# Reshaping an antibody interface against 2-hydroxymuconate tautomerase

The target, *Pseudomonas* 2-hydroxymuconate tautomerase: MPQITIKLPAPIIDPDLRQRLAQGVTDVAVDVENIPNRPETRFFCWVIVEAVEPGAWTCGGLQPEHVVPCYATVLVPAGVLTPDLRRRYVGQLDKAIRCSLGNELGQRVATSIVIQDVADGTWGANGAVMNLADFVAKVGFEHLQHARN

The starting antibody Fv: VH: QVQLPESGPRLVKPSETLSLTCSVSGEKKIRYIYPWTWIRQHPGKGLEWIGNIFGSGVTYYSPSLKTRLTISIDTSKNQFYLRLNSATAADTAVYYCARQDEDENSENYDYDIMDVWGQGTTVTVSS VL: DIVMTQSPLSLPVTPGEPASISCRSSQSLVNLNGRNDLDWYLQKPGQSPQLLIYLASNRLSGVPDRFSGSGSGTYFTLKISRVEAEDVGVYYCMQTLQVPRTFGQGTKVEIK

In silico complex, binder last:
């Protein structure tokens, strides 16, 4: 289960970019979190692309001229990621965002990606609190299946 | 082992379309965020990057070829394709396909390298 | 387009001696995260190109440690500490910062 929010300046976002980001970011999440690559388990990878209105985004108090800012937040259950998996997540999410933007914009994008572990017992789904064991059972996290035995 | 055999007609008439196929075999398949690349080498010359395609379908083309060039992908067959319209003698070359991937032995997870190349196929454009 | 210029274009060597190849770019190859987007390839006679060095200085697994890459910005060097007979071929640098990706002209290394 990740919930991933990606913020980008509104003028660069179109339906095709939203679709490319959704697919690319989901593929990274499935790979890094070791989620089975099947429709039913991929369903738990939520990707939200948010358009930030013109003028609402400043860098250093100014509107960026050449650099395209991108801010992403990844919520993941505590216990799923190791330090190396976080480094991989950051690198591969940057690549997925960059390749989705295309040649011109991809060379100009600067990403800021924050990975947040959600404390066990604080994530609710469909009216129930989900613990790590519940996530492992429903989502997969195949690297954690061996650790439980 | 990943292998990337190139295939297609070795002789192409001027003004016709040069068409090549790169078949991807081995354990890695075409994936969304990974680029697949065409390179060519003219007789007695150096290497020229033609373009690439990601598993997503996003393409990047050399500007000098862009108006004649189409790179496409078929993920169900694990193949990607080169089509170069209006061929001329200047398109005579050895054509290579290449896989791009990250180095698994490093923490450069955002950088793709051309670690596997096809054997190359010679295409001659003449009447 | 970023122009890549190699020197020398031809490099006759004696086995056991060091060799050095330079590559210069028409603009800086430093990307936004501070790394240099430059790769080195060797094309042995009758073969496809093979990757040796990526990001200016990272040696690919399986490449002998006699090969090393260095440099930053617009000037890069590939060094072979002791040339062996199997090292003959044409060496290319390639920039990966911008599309189109561009190669140097190649440096032909051959045994004297």
């Amino acid at each position: 289960m990740p919930q991933i929010t990606i913020k980008l300046p509104a003028p660069i976002i179109d339906p095709d970019l939203r679709q490319r980001l959704a697919q690319g970011v989901t593929d990274v999440a499935v790979d890094v979190e070791n989620i089975p690559n099947r429709p039913e388990t991929r369903f738990f990878c939520w990707v939200i692309v948010e358009a930030v209105e013109p003028g609402a985004w400043t860098c250093g108090g100014l509107q960026p001229e050449h650099v395209v800012p991108c801010y992403a937040t990844v919520l993941v259950p505590a216990g799923v990621l190791t330090p190396d998996l976080r480094r991989r997540y950051v690198g591969q999410l940057d690549k997925a965002i960059r390749c989705s933007l295309g040649n011109e914009l991809g060379q100009r994008v600067a990403t800021s990606i924050v990975i947040q572990d959600v404390a066990d017992g604080t994530w609710g789904a469909n009216g129930a609190v989900m613990n790590l064991a519940d996530f492992v059972a429903k989502v997969g996290f195949e690297h954690l299946q061996h650790a439980r035995n | 082992q990943v292998q990337l055999p190139e295939s297609g007609p070795r002789l192409v008439k001027p003004s016709e379309t040069l068409s090549l196929t790169c078949s991807v075999s081995g354990e890695k398949k075409i994936r969304y965020i990974y680029p697949w690349t065409w390179i060519r080498q003219h007789p007695g010359k150096g290497l020229e990057w033609i373009g690439n395609i990601f598993g997503s379908g996003v393409t990047y083309y050399s500007p000098s070829l862009k108006t004649r060039l189409t790179i496409s992908i078929d993920t169900s067959k694990n193949q990607f394709y080169l089509r170069l319209n209006s061929a001329t003698a200047a398109d005579t070359a050895v054509y290579y396909c290449a896989r791009q991937d990250e180095d698994e032995n490093s923490e450069n997870y955002d950088y793709d390298i051309m670690d596997v190349w096809g054997q190359g196929t010679t295409v001659t454009v003449s009447s | 387009d970023i122009v890549m210029t190699q020197s020398p274009l031809s490099l006759p060597v004696t086995p056991g001696e060091p060799a050095s190849i330079s590559c210069r770019s028409s603009q800086s190859l430093v990307n936004l995260n501070g790394r240099n987007d430059l790769d080195w390839y060797l094309q042995k006679p009758g073969q496809s190109p093979q990757l040796l060095i990526y990001l200016a200085s990272n040696r690919l697994s399986g490449v002998p440690d006699r090969f090393s890459g260095s440099g930053s910005g617009t000037y890069f060097t590939l060094k072979i500490s002791r040339v062996e007979a199997e090292d003959v071929g044409v060496y290319y640098c390639m920039q990966t910062l911008q599309v189109p990706r561009t190669f140097g002209q190649g440096t032909k290394v051959e045994i004297k």

The site lay mainly on two helical stretches of the target, around R20 to V28 and D84 to N103, and VH made most of the contacts. We'll number each chain sequentially, with binder residues marked VH or VL. Nothing here was made or tested, so every structure and outcome is computed.

## VH S106K

We began in CDR-H3, where VH S106 had no steady contact. With lysine there, the modelled interface was plausibly more stable, and we kept the change. The lysine sat near the target's R88, a like charge, so the contacts didn't explain the gain.

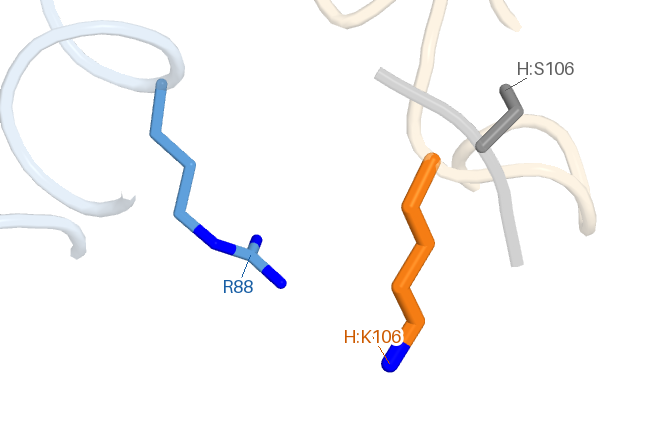
VH S106K near target R88, with the old side chain gray, the new one orange and the target's residues blue. Throughout, dashed lines are the polar contacts of just the one model drawn; the description keeps to bonds found in a majority of the models.

## VH G57V and V58F

In CDR-H2, VH G57 made no lasting contact, while VH V58 rested against target R20. This mutant was expected to bind far more tightly, and both changes were carried forward. VH V57 now met the target's R20 and Q23, and VH F58 lay across G24, A96, C99 and S100. Together they probably buried more nonpolar surface, with the ring bridging the two helical stretches.

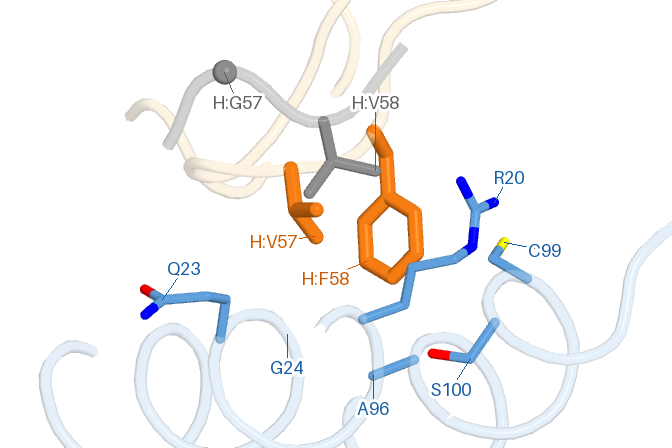
VH G57V and V58F with target R20, Q23, G24, A96, C99 and S100.

## VH F58I and Y60Q

Next we changed that ring, along with VH Y60, which hydrogen-bonded to the backbone of target C99. Relative to the best design so far, this made a poorer predicted binder. VH I58 fell short of target S100, and VH Q60 touched C99 without the hydrogen bond. Either loss could have mattered.

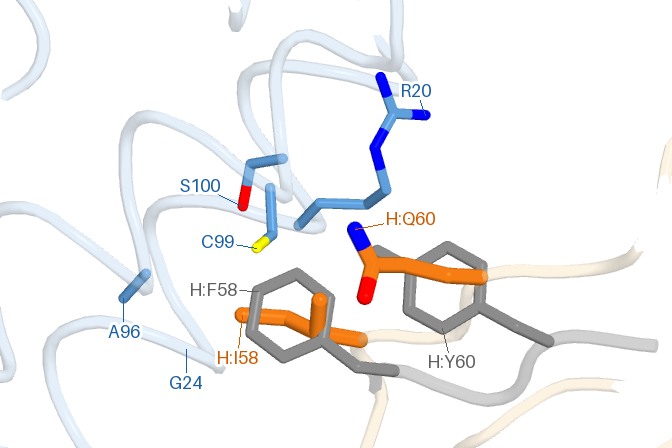
VH F58I and Y60Q with target R20, G24, A96, C99 and S100.

## VH F58W and Y109F

Here the ring grew, while VH Y109 in CDR-H3 gave up the hydroxyl that bonded to target D84. The pair weakened the computed interaction. VH W58 missed target S100, and VH F109 still lay against R87 and R88 but could not bond to D84. This mutant alone couldn't separate those effects.

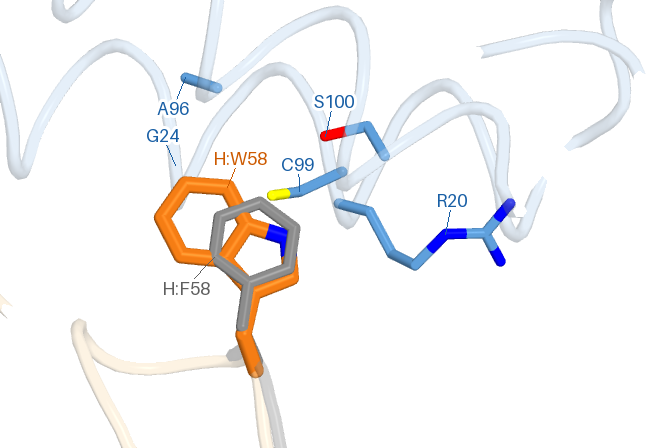
VH F58W with target R20, G24, A96, C99 and S100.

## VH D103W and VL V99Y

VH D103, in CDR-H3, had no steady contact, and VL V99, in CDR-L3, made a backbone hydrogen bond to target N103. Set against the best design so far, the mutant was a stronger predicted binder, so we kept both changes. Neither residue gained a contact, although VH Y109 now also leaned on target D84. Any benefit may have been indirect, through loop shape.

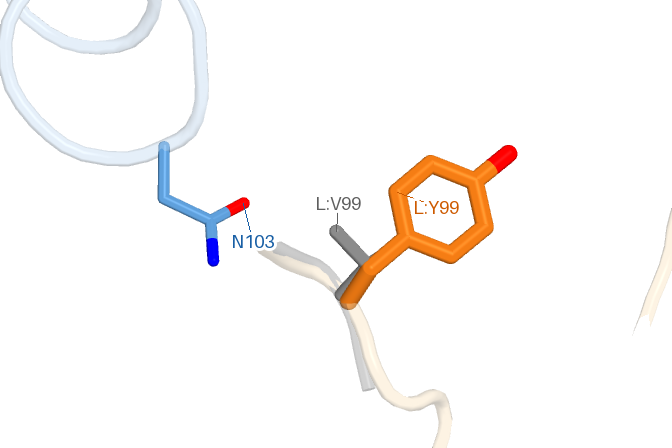
VL V99Y beside target N103.

## VH Y32N and VL Y99F

In CDR-H1, VH Y32 lay against target D27, while VL Y99 held the backbone bond to N103. The mutant was predicted to bind about as well, and we left it aside. VH N32 only grazed target N37, and VL F99 kept its bond. Apparently neither tyrosine was essential.

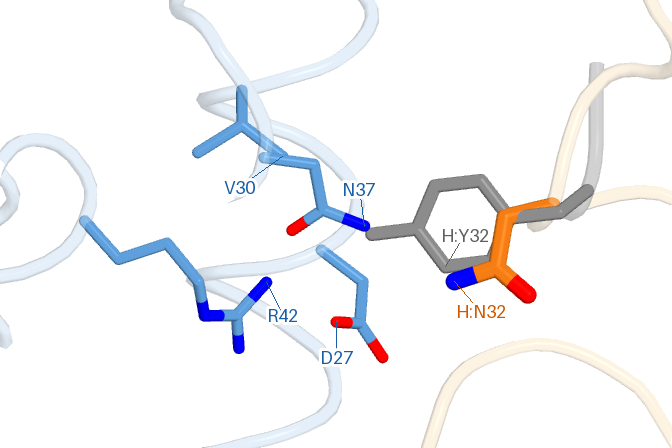
VH Y32N with target D27, V30, N37 and R42.

## VH Y32P and K106S

We replaced VH Y32 again and reverted VH K106, which by now just brushed target D84 and R87. The modelled interface was plausibly as stable as before, so the best design so far stood. VH P32 scarcely reached target N37, and the serine brushed the same residues as the lysine. Both positions seemed peripheral in this design.

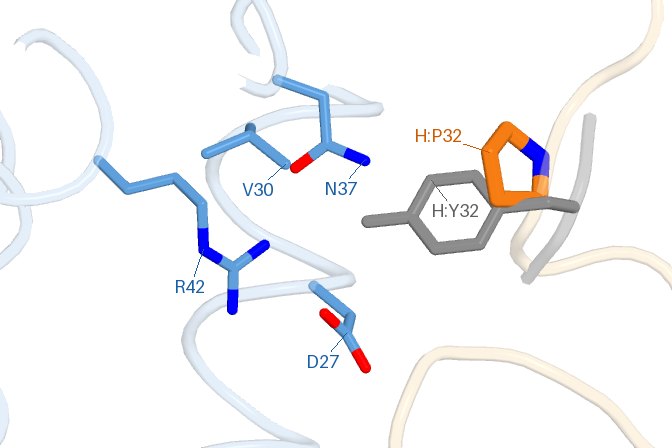
VH Y32P with target D27, V30, N37 and R42.

## VH R31E and VL Y99F

VH R31, in CDR-H1, formed a salt bridge with target D31 but also sat near R88. We reversed its charge and again removed the hydroxyl from VL Y99. The mutant was expected to bind just as tightly and wasn't kept. VH E31 lay near target D31, perhaps trading one repulsion for another, while the VL backbone bond survived.

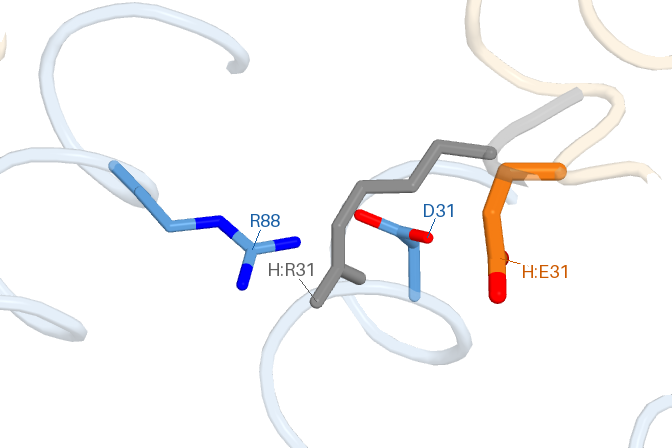
VH R31E with target D31 and R88.

## VH Y32D and S56G

Both old residues touched target D27, and VH S56, in CDR-H2, hydrogen-bonded to it and to Q23. These changes gave a poorer predicted binder than the best design so far. VH D32 put a negative charge beside D27, and VH G56 retained only the backbone bond. Repulsion, lost side-chain bonds or both were likely responsible.

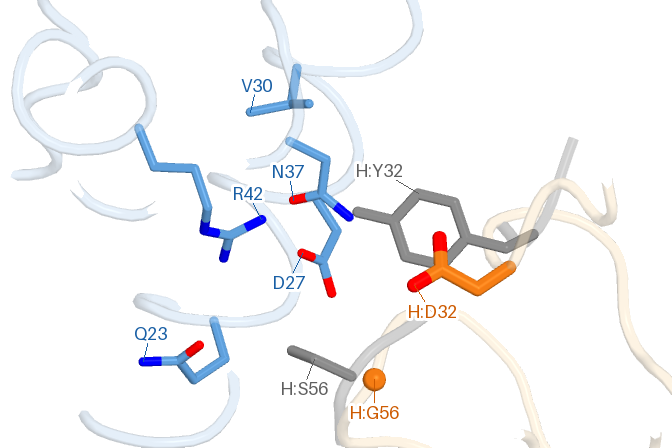
VH Y32D and S56G with target Q23, D27, V30, N37 and R42.

## VH I33T and V57G

VH I33, in CDR-H1, nestled against target D27, D31 and Q92, while VH V57 covered R20 and Q23. Changing both greatly weakened the computed interaction. VH T33 added hydrogen bonds to target D31 and Q92, but VH G57 lost hold, and VH F54 came away from K95 and C99. The new polar bonds apparently couldn't replace nonpolar packing.

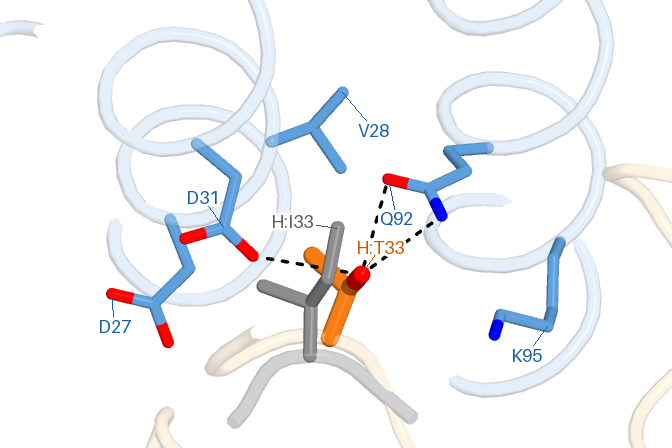
VH I33T with target D27, V28, D31, Q92 and K95.

## VH Y32D and Y60R

We again replaced the tyrosine against target D27, this time along with VH Y60, which by now only skimmed C99. The mutant was a weaker predicted binder. VH D32 had no steady contact, and VH R60 bonded to the backbone of target C99. The contacts didn't show which change was costly.

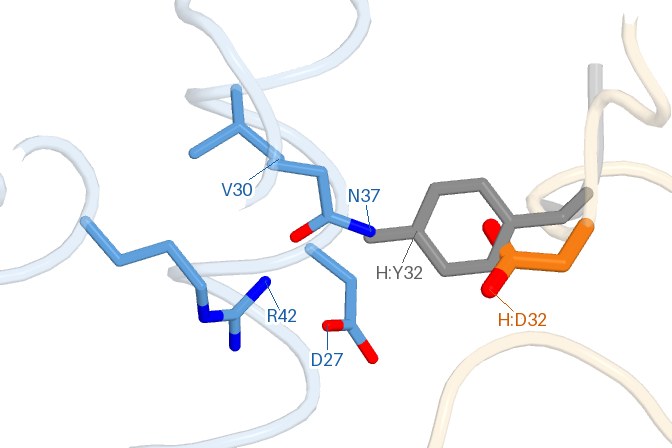
VH Y32D with target D27, V30, N37 and R42.

## VH F54V and VL Q98E

VH F54, in CDR-H2, rested on target K95 and C99. VL Q98, in CDR-L3, touched target N103 and hydrogen-bonded to Q107. This mutant was predicted to bind worse. VH V54 hardly reached K95, and VL E98 kept the bond but lost N103. Reduced packing at either position was a reasonable explanation.

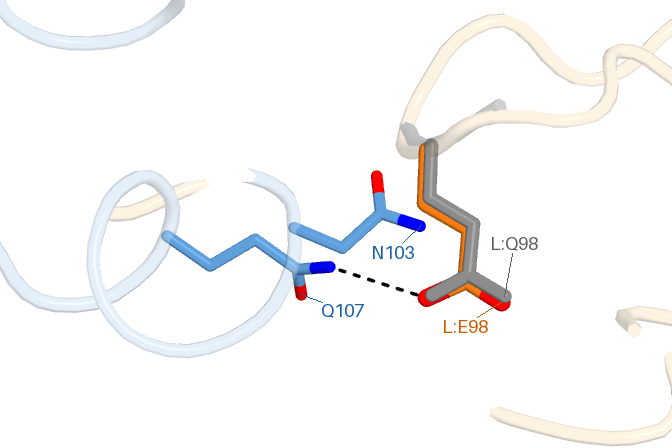
VL Q98E with target N103 and Q107.

## VH F58W and E102D

We returned to the ring bridging the helices and also shortened VH E102, the CDR-H3 salt-bridge partner of target R88. The modelled interface was plausibly just as stable, and neither change was kept. VH D102 preserved the bridge, while VH W58 touched only target G24 and C99. Tryptophan thus seemed tolerable, which pointed toward VH Y109F as the earlier liability without proving it.

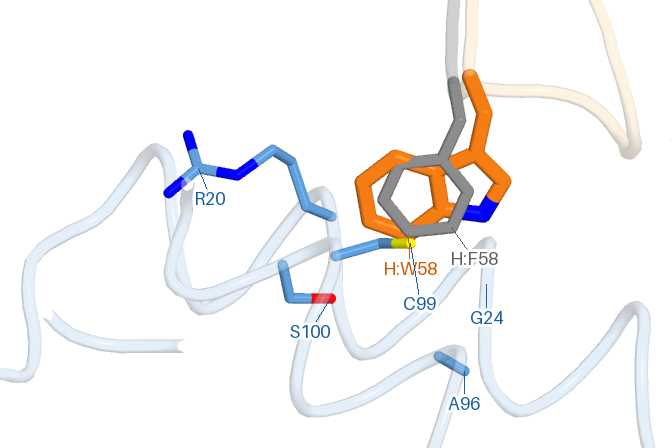
VH F58W with target R20, G24, A96, C99 and S100.

## VH D110S and D112S

In CDR-H3, VH D110 lay against target G91, near D94, with a backbone bond to R98. VH D112 formed a salt bridge with target K95. With two serines, the binder was expected to bind far less tightly. VH S110 only grazed target R87 and G91, VH S112 made just a hydrogen bond to K95, and the pose shifted. The acidic pair had probably anchored the loop on this largely basic helix.

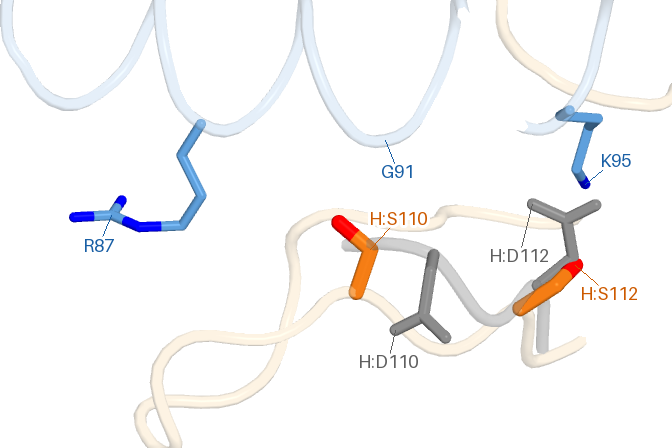
VH D110S and D112S with target R87, G91 and K95, the old binder laid onto the new pose.

## VH Y60R

Here we changed only VH Y60, with its light touch on target C99. That made a poorer predicted binder than the best design so far. The arginine bonded to the backbone of C99, while VH S56 lost its bond to target Q23. A positive charge may have suited this basic neighborhood poorly, and this change could alone account for the earlier result with VH Y32D and Y60R.

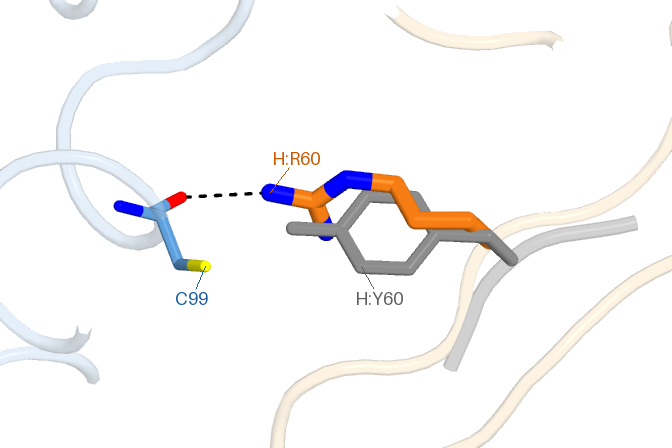
VH Y60R beside target C99.

## What this target wants from a binder

The overall best design carried VH G57V, V58F, D103W and S106K, plus VL V99Y. Its modelled interface was confident, and its predicted binding was far better than at the start.

Its sequence: VH: QVQLPESGPRLVKPSETLSLTCSVSGEKKIRYIYPWTWIRQHPGKGLEWIGNIFGSVFTYYSPSLKTRLTISIDTSKNQFYLRLNSATAADTAVYYCARQDEWENKENYDYDIMDVWGQGTTVTVSS VL: DIVMTQSPLSLPVTPGEPASISCRSSQSLVNLNGRNDLDWYLQKPGQSPQLLIYLASNRLSGVPDRFSGSGSGTYFTLKISRVEAEDVGVYYCMQTLQYPRTFGQGTKVEIK

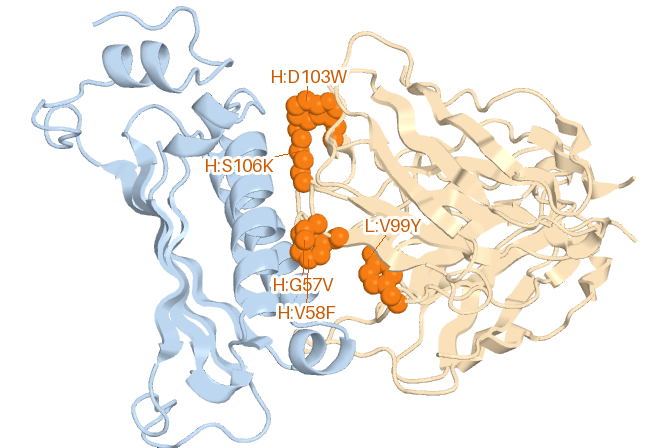
The final complex, with the target pale blue, the binder pale orange and side chains that differ from the start as orange spheres.

So what did the predictions favor? Mostly judging from paired changes, they favored nonpolar packing across the two helical stretches: isoleucine at VH 33, valine at VH 57, and aromatic rings at VH 54 and 58 around target C99. They also favored an acidic CDR-H3, especially the VH D110 and D112 pair near target K95. Hydroxyls at VH 56 and 109, facing target D27 and D84, looked worth keeping.

VH 31, 32 and 106 appeared more forgiving, and VL 99, which bonded through its backbone, accepted either tyrosine or phenylalanine. The predictions argued against arginine at VH 60, against shrinking the nonpolar side chains or stripping that acidic pair, and, less certainly, against aspartate at VH 32 beside target D27.